# Mutating a minibinder against a carboxypeptidase regulatory-like domain

The target is a carboxypeptidase regulatory-like domain-containing protein from Burkholderiales.

Target sequence: MRTSVFLTSLLLSGVIVAGGAQAQLPPAQTSNGIEYVTGGFGQEESSAFKQARSSYALALMFAVNAPGSASSPYAGDVQVQLRNAQGDMVLDATSTGPYFLANPAPGSYELAVTHEGETQSKDVTITAGKTAEMKFTWKRSASGPD

Starting minibinder: SEEEVAEFIREKLDPEYGVEDVLFDLDNDGIIMETKNGGAYFISLDRLKETNPEAYDYLMKYWDELKAQ

Computed backbone of the complex, before any changes:
């Protein structure tokens, strides 16, 4: 009768480090059947996005104008739109953090990203087994306050 | 090295912004701070000169080298 020996004394591992927090991404979402995830708030979540980038076909990073001496808006939201070669919008999503990872099918696309009414566009080629990594920056215009 | 330059800038901006990492945005003539609070923020070289001249002066010693890479 030796069935319970292994189970009794190990509950102390309730130390909980098994949470694997470094690999934790926010829940995935879908747009027209394309999986995406967005976030990167704080050191722990930002690190998770950086580690996961190579597992996705499209990896975007967004940088917005740093806060000034006046209260500058912290609007991190970016509208992400992907159109295929036929002009069909196949992804239409909001990125709520600085990182956006998605899995569009291989092919040629036009990517349009909009922050506070300012749109940047770029042609993107998605290749099987590769990650297209791109960075977009919004800086204050020449007519900004000063 | 590029890593050493980034760490110096990170250290100088950390008191004001809580900076985890620094990236160079060469196309926009500025830097990107990744903050511990979960932002990615752009600061132009012109603004850096005004707000943190020590970091600016240090960065500018290496700016041409960074652009060549």
């Amino acid at each position: 009768m030796r069935t319970s020996v292994f189970l009794t004394s190990l509950l102390l591992s309730g130390v909980i480090v098994a949470g694997g927090a470094q690999a934790q991404l926010p829940p995935a979402q879908t747009s027209n059947g394309i999986e995406y995830v967005t976030g990167g708030f704080g050191q722990e979540e930002s690190s998770a996005f950086k580690q996961a980038r190579s597992s996705y076909a499209l990896a975007l990073m967004f940088a917005v104008n740093a806060p000034g001496s006046a209260s500058s808006p912290y609007a991190g939201d970016v509208q992400v739109q992907l159109r295929n070669a036929q002009g069909d919008m196949v992804l239409d999503a909001t990125s709520t953090g600085p990182y956006f990872l998605a899995n569009p099918a291989p092919g040629s696309y036009e990517l349009a990203v909009t922050h506070e009414g300012e749109t940047q566009s770029k042609d993107v080629t998605i290749t099987a087994g590769k990650t297209a990594e791109m960075k977009f920056t919004w800086k204050r215009s020449a007519s900004g306050p000063d | 090295s590029e890593e050493e330059v980034a760490e110096f800038i990170r250290e100088k901006l950390d008191p004001e912004y809580g900076v985890e990492d620094v990236l160079f945005d060469l196309d926009n003539d500025g830097i990107i701070m990744e903050t511990k609070n979960g932002g990615a923020y752009f600061i132009s070289l012109d603004r850096l000169k005004e707000t943190n001249p020590e970091a600016y002066d240090y960065l500018m010693k290496y700016w041409d080298e960074l652009k060549a890479q």

All structures and binding effects below come from computation, and none has been measured.

Step 1. Variant p.Tyr41Val has far lower predicted affinity than the starting design. Tyr41, on the binder's third strand, lies against target Val64, Ala66, Pro67 and Tyr74. With valine there, the model cannot place the binder reliably. A small branched side chain probably cannot cover the same surface in this setting, and the mutation is dropped.

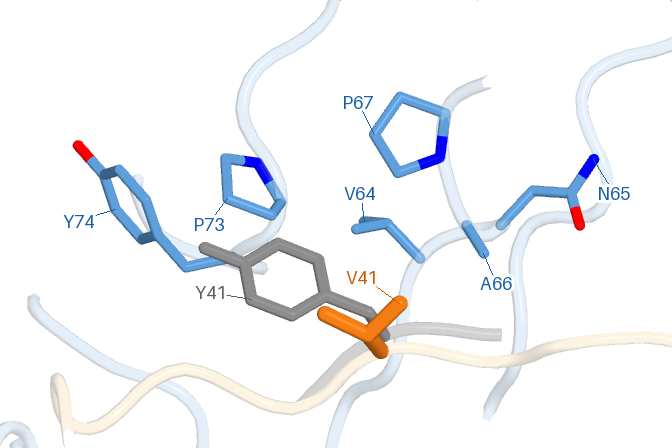
The p.Tyr41Val site beside target Val64, Ala66, Pro67 and Tyr74, with the old side chain gray, the new one orange and target residues blue. Here and below, any dashes link polar atoms that lie close in one sampled model; the text counts only contacts that most of the models share.

Step 2. Together, p.Glu34Arg, p.Ala40Val and p.Glu50Arg make for a worse predicted binder. Glu34, on the binder's second strand, forms a salt bridge with target Lys50 and a hydrogen bond with Tyr99. Arginine instead brings positive charge close to that lysine. On the third strand, Val40 keeps alanine's backbone pairing with target Val64 and extends its packing from Pro98 to Met61, Phe62, Ala63 and Tyr99. Binder Arg50 only grazes the target. Charge repulsion is the likeliest cost, and the starting design stays.

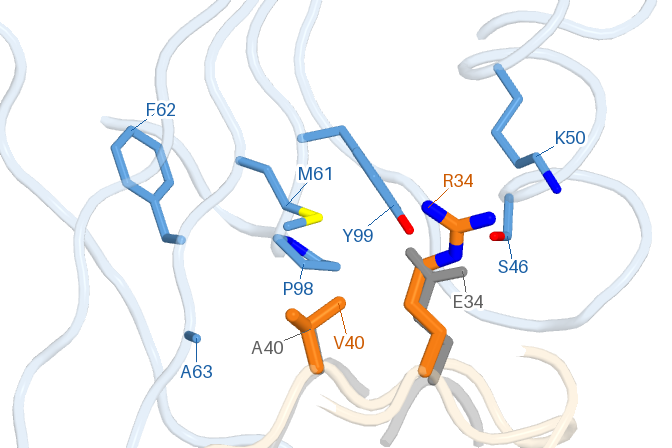
The p.Ala40Val and p.Glu34Arg sites with target Lys50, Met61, Pro98 and Tyr99.

Step 3. The predicted effect of p.Glu20Arg, p.Leu23Met and p.Glu34Asp is strongly unfavorable. Beforehand, first-strand Glu20 and Leu23 touch target Gln43 and Met61 respectively, and Glu34 pairs with target Lys50. Afterward, no dependable complex emerges. Reversing a charge near the lysine is the most drastic change, but the three effects cannot be separated, and none is kept.

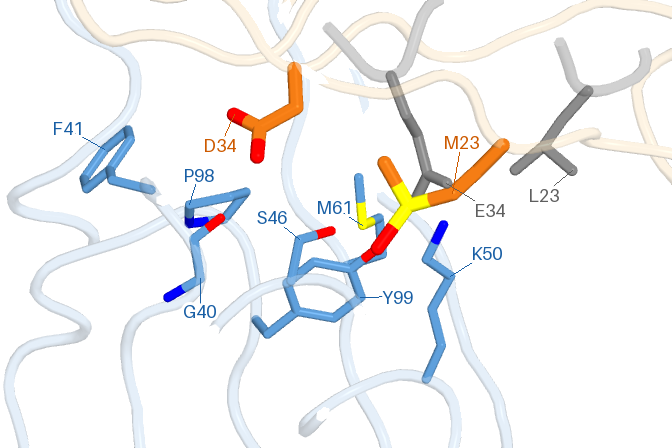
The p.Glu34Asp and p.Leu23Met sites with target Lys50, Met61 and Tyr99.

Step 4. The p.Glu20Lys mutant is expected to bind far less avidly than the best design so far, which is still the starting one. Binder Glu20 rests against target Gln43, near Lys50, and lysine in its place leaves the binding mode uncertain. This single mutation suggests that positive charge is unwelcome here, which would fit step 3 as well.

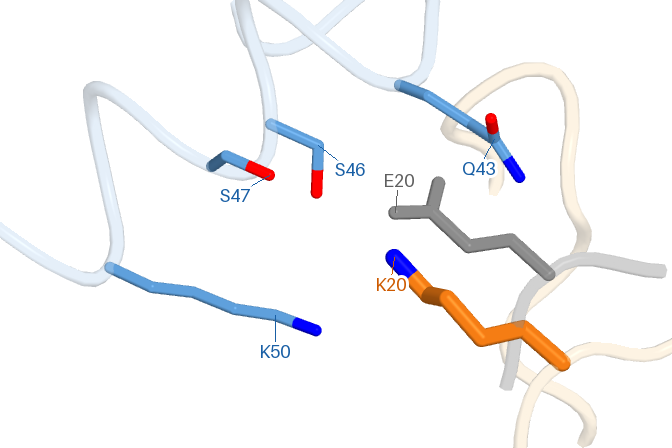
The p.Glu20Lys site with target Gln43, Ser46, Ser47 and Lys50.

Step 5. Modelled binding by the p.Glu34Asp, p.Lys36His and p.Gly38Ser variant trails that of the best design so far. Asp34 preserves the bonds to target Lys50 and Tyr99. In the binder's loop, His36 gains backbone bonding and packing with target Gln43, while Ser38, like glycine, only brushes the surface. Target Ala66 loses binder Ile43 and gains Tyr17. These contacts do not clearly explain the decline, and the set is discarded.

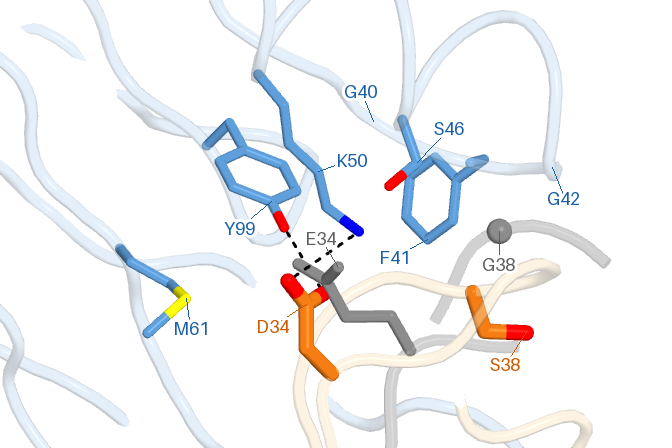
The p.Glu34Asp and p.Gly38Ser sites with target Gly40, Gly42, Lys50 and Tyr99.

Step 6. The variant with p.Tyr17Trp, p.Asn28Phe and p.Arg47Lys is predicted to show much weaker binding than the best design so far. In the parent, first-helix Tyr17 touches target Pro67, loop residue Asn28 touches Lys139, and second-helix Arg47 hydrogen-bonds to the backbone of Ala66 and Pro67. The variant has no trustworthy placement. Lysine may not reproduce arginine's spread of hydrogen bonds, or the new rings may be too bulky. All three are dropped.

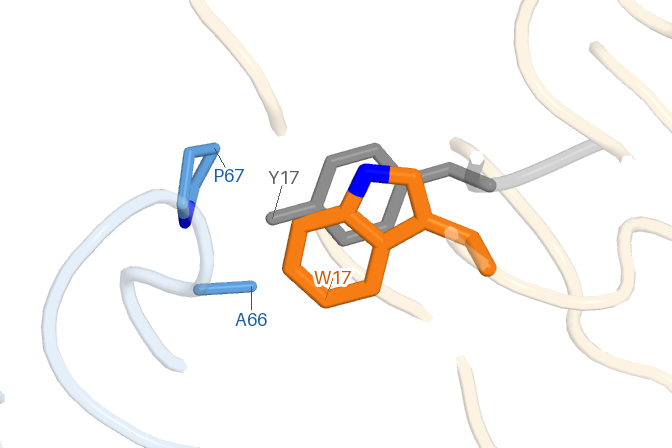
The p.Tyr17Trp site with target Ala66 and Pro67.

Step 7. For p.Phe24Leu, p.Ile32Glu and p.Lys36Phe, computed affinity is far lower, so the starting design stands. Of these binder residues, only second-strand Ile32 has steady contacts, with target Met61, Ala63 and Lys135. The variant's position on the target is unresolved. Placing a carboxylate against largely nonpolar neighbors is plausibly costly, though losing Phe24 could also disturb the binder's own fold.

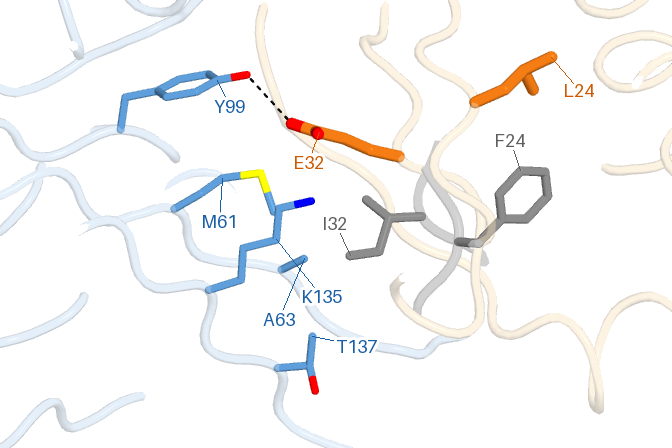
The p.Ile32Glu and p.Phe24Leu sites with target Met61, Ala63 and Lys135.

Step 8. Combining p.Glu2Lys, p.Leu23Phe and p.Ala40Val makes for a better predicted binder. Position 2, in the binder's first helix, stays clear of the target. Phe23 keeps leucine's contact with target Met61 and adds Lys135, while Val40 again spreads over Met61, Phe62, Ala63, Pro98 and Tyr99. Binder Glu20 takes over the salt bridge to target Lys50 from Glu34, Tyr17 shifts from target Pro67 to Ala66, and Tyr41 leaves target Tyr74. Fuller hydrophobic packing probably helps, though no mutation can be credited alone. All three are carried forward.

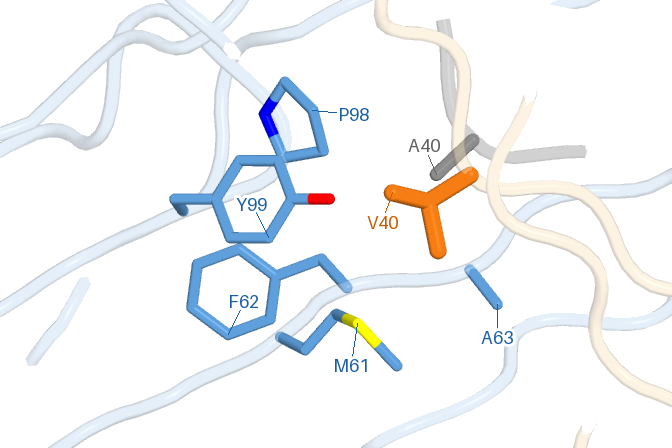
The p.Ala40Val site with target Met61, Phe62, Ala63, Pro98 and Tyr99.

Step 9. The computed effect of p.Ile32Val, p.Val40Phe and p.Arg47Glu is very unfavorable. The shorter Val32 keeps target Ala63 but loses Lys135. Phe40 reaches that lysine but gives up Phe62. Glu47 loses all of arginine's contacts with target Ala66 and Pro67, as expected for a side chain unable to donate hydrogen bonds to backbone carbonyls. Binder Phe23 and Glu34 also leave target Met61, perhaps displaced by the new ring, and Tyr17 leaves Ala66. The step 8 design stays.

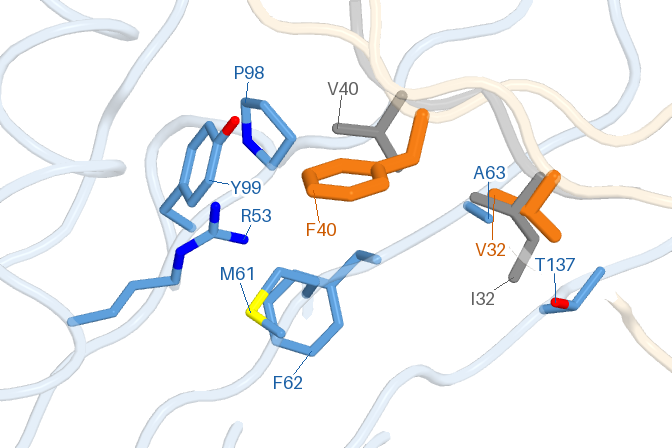
The p.Val40Phe and p.Ile32Val sites with target Met61, Phe62, Ala63 and Tyr99.

Step 10. The mutant carrying p.Tyr17Phe, p.Asp25Glu and p.Asn28Asp is expected to bind much less avidly than the best design so far. Phe17 touches target Pro67 instead of Ala66. On the first strand, Glu25 trades aspartate's hydrogen bond to target Thr137 for a salt bridge with Lys135, and Asp28 adds one with Lys139. Meanwhile binder Phe23 loses Lys135, and the bridge to target Lys50 passes from Glu20 back to Glu34. Exposed salt bridges compete with water and may not repay the lost contacts. The set is dropped.

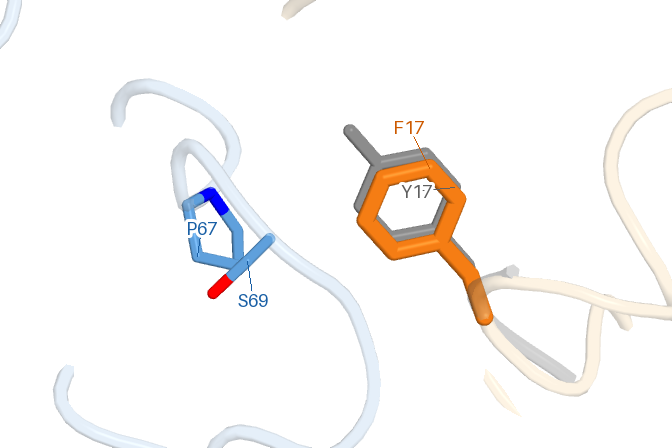
The p.Tyr17Phe site with target Pro67 and Ser69, the old binder laid onto the new pose.

Step 11. Predicted binding with p.Asn28Gly, p.Val40Ile and p.Ile43Met falls far behind that of the best design so far. Binder Asn28 starts against target Lys139, Val40 in the patch around Met61 and Pro98, and third-strand Ile43 against Ala66. The variant yields no convincing complex and is discarded. As in step 9, a residue larger than valine may crowd position 40, but neither step tests this alone.

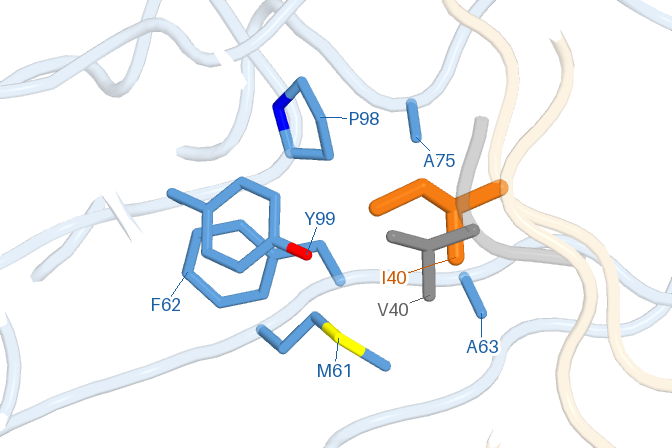
The p.Val40Ile site with target Met61, Phe62, Ala63, Pro98 and Tyr99.

Step 12. The p.Glu20Asp variant is predicted to show stronger binding, and it becomes the best design so far. Both acids form a salt bridge with target Lys50, so the contacts alone do not explain the gain. Aspartate is one methylene shorter and may hold the same charge in place with less flexibility to lose.

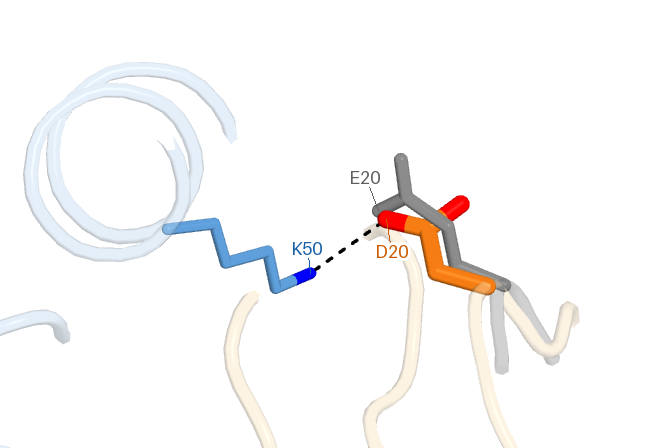
The p.Glu20Asp site with target Lys50.

Step 13. Variant p.Thr35Leu, p.Asn37Lys and p.Gly38Thr has lower predicted affinity than the best design so far. Second-strand Leu35 keeps threonine's backbone hydrogen bond to target Lys50. In the binder's loop, Lys37 moves asparagine's backbone bond from target Gly42 to Gln43, and Thr38 bonds to the backbone of Gly40 and Gly42, which glycine only skims. Binder Tyr17 loses target Ala66. The loop's shift may outweigh its new bonds, and the step 12 design stays.

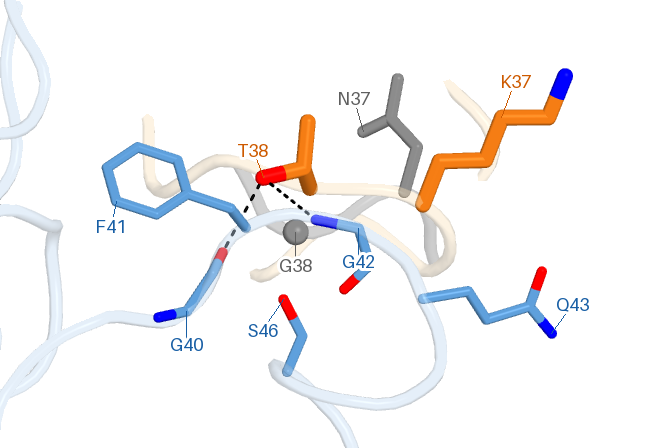
The p.Gly38Thr and p.Asn37Lys sites with target Gly40, Gly42 and Gln43.

Step 14. The combination of p.Thr35Leu, p.Gly38Thr and p.Tyr41Val makes for a better predicted binder. Leu35 again keeps its backbone bond. Thr38 now packs against target Phe41 and Tyr74 and bonds to the backbone of Gly42. Binder Val41 retains target Ala66 and Pro73 but gives up Val64 and Pro67. Binder Asn37 swaps its backbone bond with target Gly42 for packing there and a backbone bond to Ser46, and Val40 gains backbone pairing with Pro73. The valine that fares so poorly in step 1 now has different neighbors, and it may let the strand settle closer while Thr38 supplies packing. All three are kept.

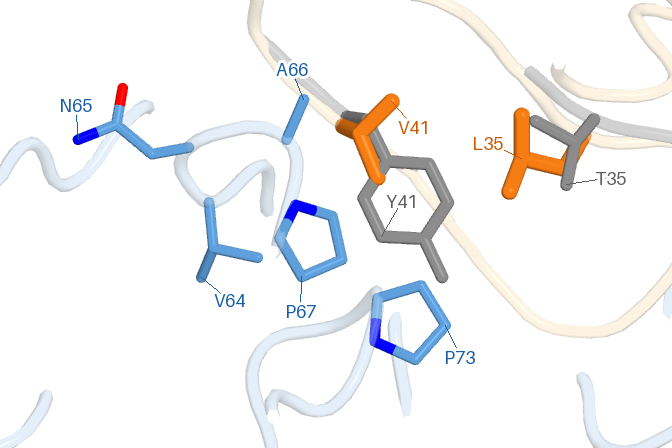
The p.Tyr41Val and p.Thr35Leu sites, with target Val64, Ala66, Pro67 and Pro73.

Step 15. The modelled effect of p.Asn28Gln, p.Asn37His and p.Asp46His is unfavorable. Gln28 barely reaches target Lys139, on which asparagine rests, and nearby binder Asp25 loses its hydrogen bond to Thr137. His37 keeps the backbone bond to target Ser46 but moves from Gly42 to Gln43. Binder position 46, in the second helix, makes no steady contact either way. Either loop change could be responsible, and the step 14 design stays.

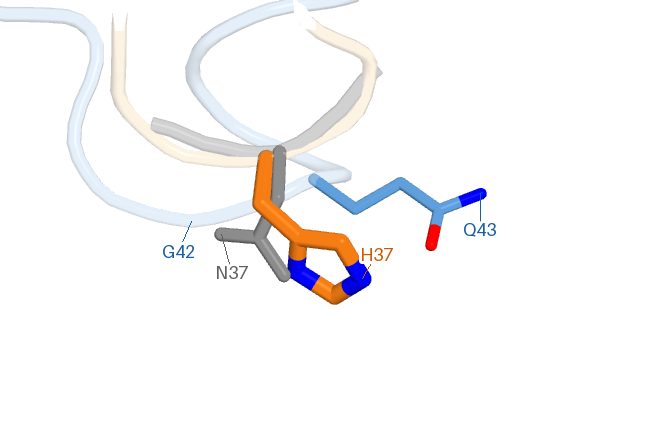
The p.Asn37His site with target Gly42 and Gln43.

Step 16. The p.Asn37Leu mutant is expected to bind far less avidly than the best design so far. Leu37 touches only target Gln43, losing asparagine's packing on Gly42 and backbone bond to Ser46. Lysine and histidine also move toward Gln43, which suggests that asparagine's compact shape and ease in tight turns keep this loop seated. The mutation is dropped.

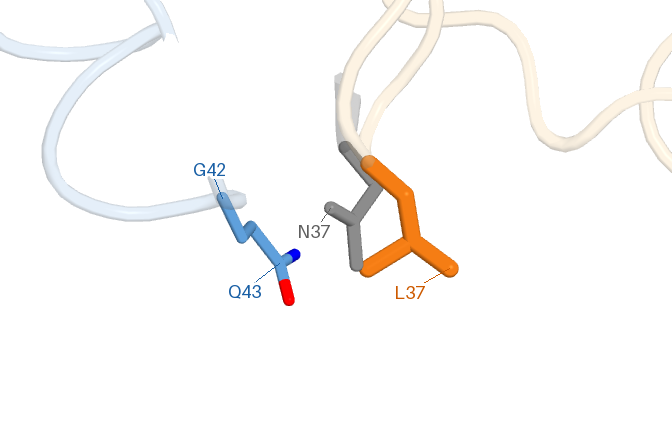
The p.Asn37Leu site with target Gly42 and Gln43.

The best design overall comes from step 14 and carries p.Glu2Lys, p.Glu20Asp, p.Leu23Phe, p.Thr35Leu, p.Gly38Thr, p.Ala40Val and p.Tyr41Val. It is predicted to bind far better than the starting design, with a confidently modelled interface.

Final minibinder: SKEEVAEFIREKLDPEYGVDDVFFDLDNDGIIMELKNTGVVFISLDRLKETNPEAYDYLMKYWDELKAQ

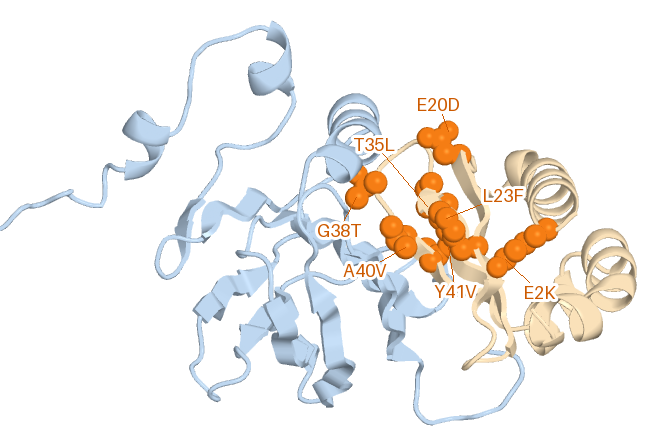
The whole final complex, with the target pale blue, the binder pale orange and side chains that differ from the start as orange spheres.

For this target, the predictions favor a binder strand that pairs through its backbone, with Val40 and Phe42 bonding to target Val64, Ala66 and Pro73. Beside it, they favor hydrophobic cover of the surface around target Met61, Ala63 and Lys135 by Val40, Phe23 and Ile32. Near target Lys50 and Arg53 they favor acids, namely Asp20 and Glu34. At the edges, the best design keeps Arg47 bonded to the backbone of target Ala66, Asp25 bonded to Thr137 and Asn28 against Lys139. Its loop holds Asn37 and Thr38 against target Gly42, and valine at binder position 41 is favored only in the later design that includes Thr38.

The clearest things to avoid, according to the predictions, are lysine at binder position 20 and leucine at 37, each tested alone. Evidence from combined mutations also argues against positive charge at 34, an acid at 32, anything larger than valine at 40, and replacing Arg47.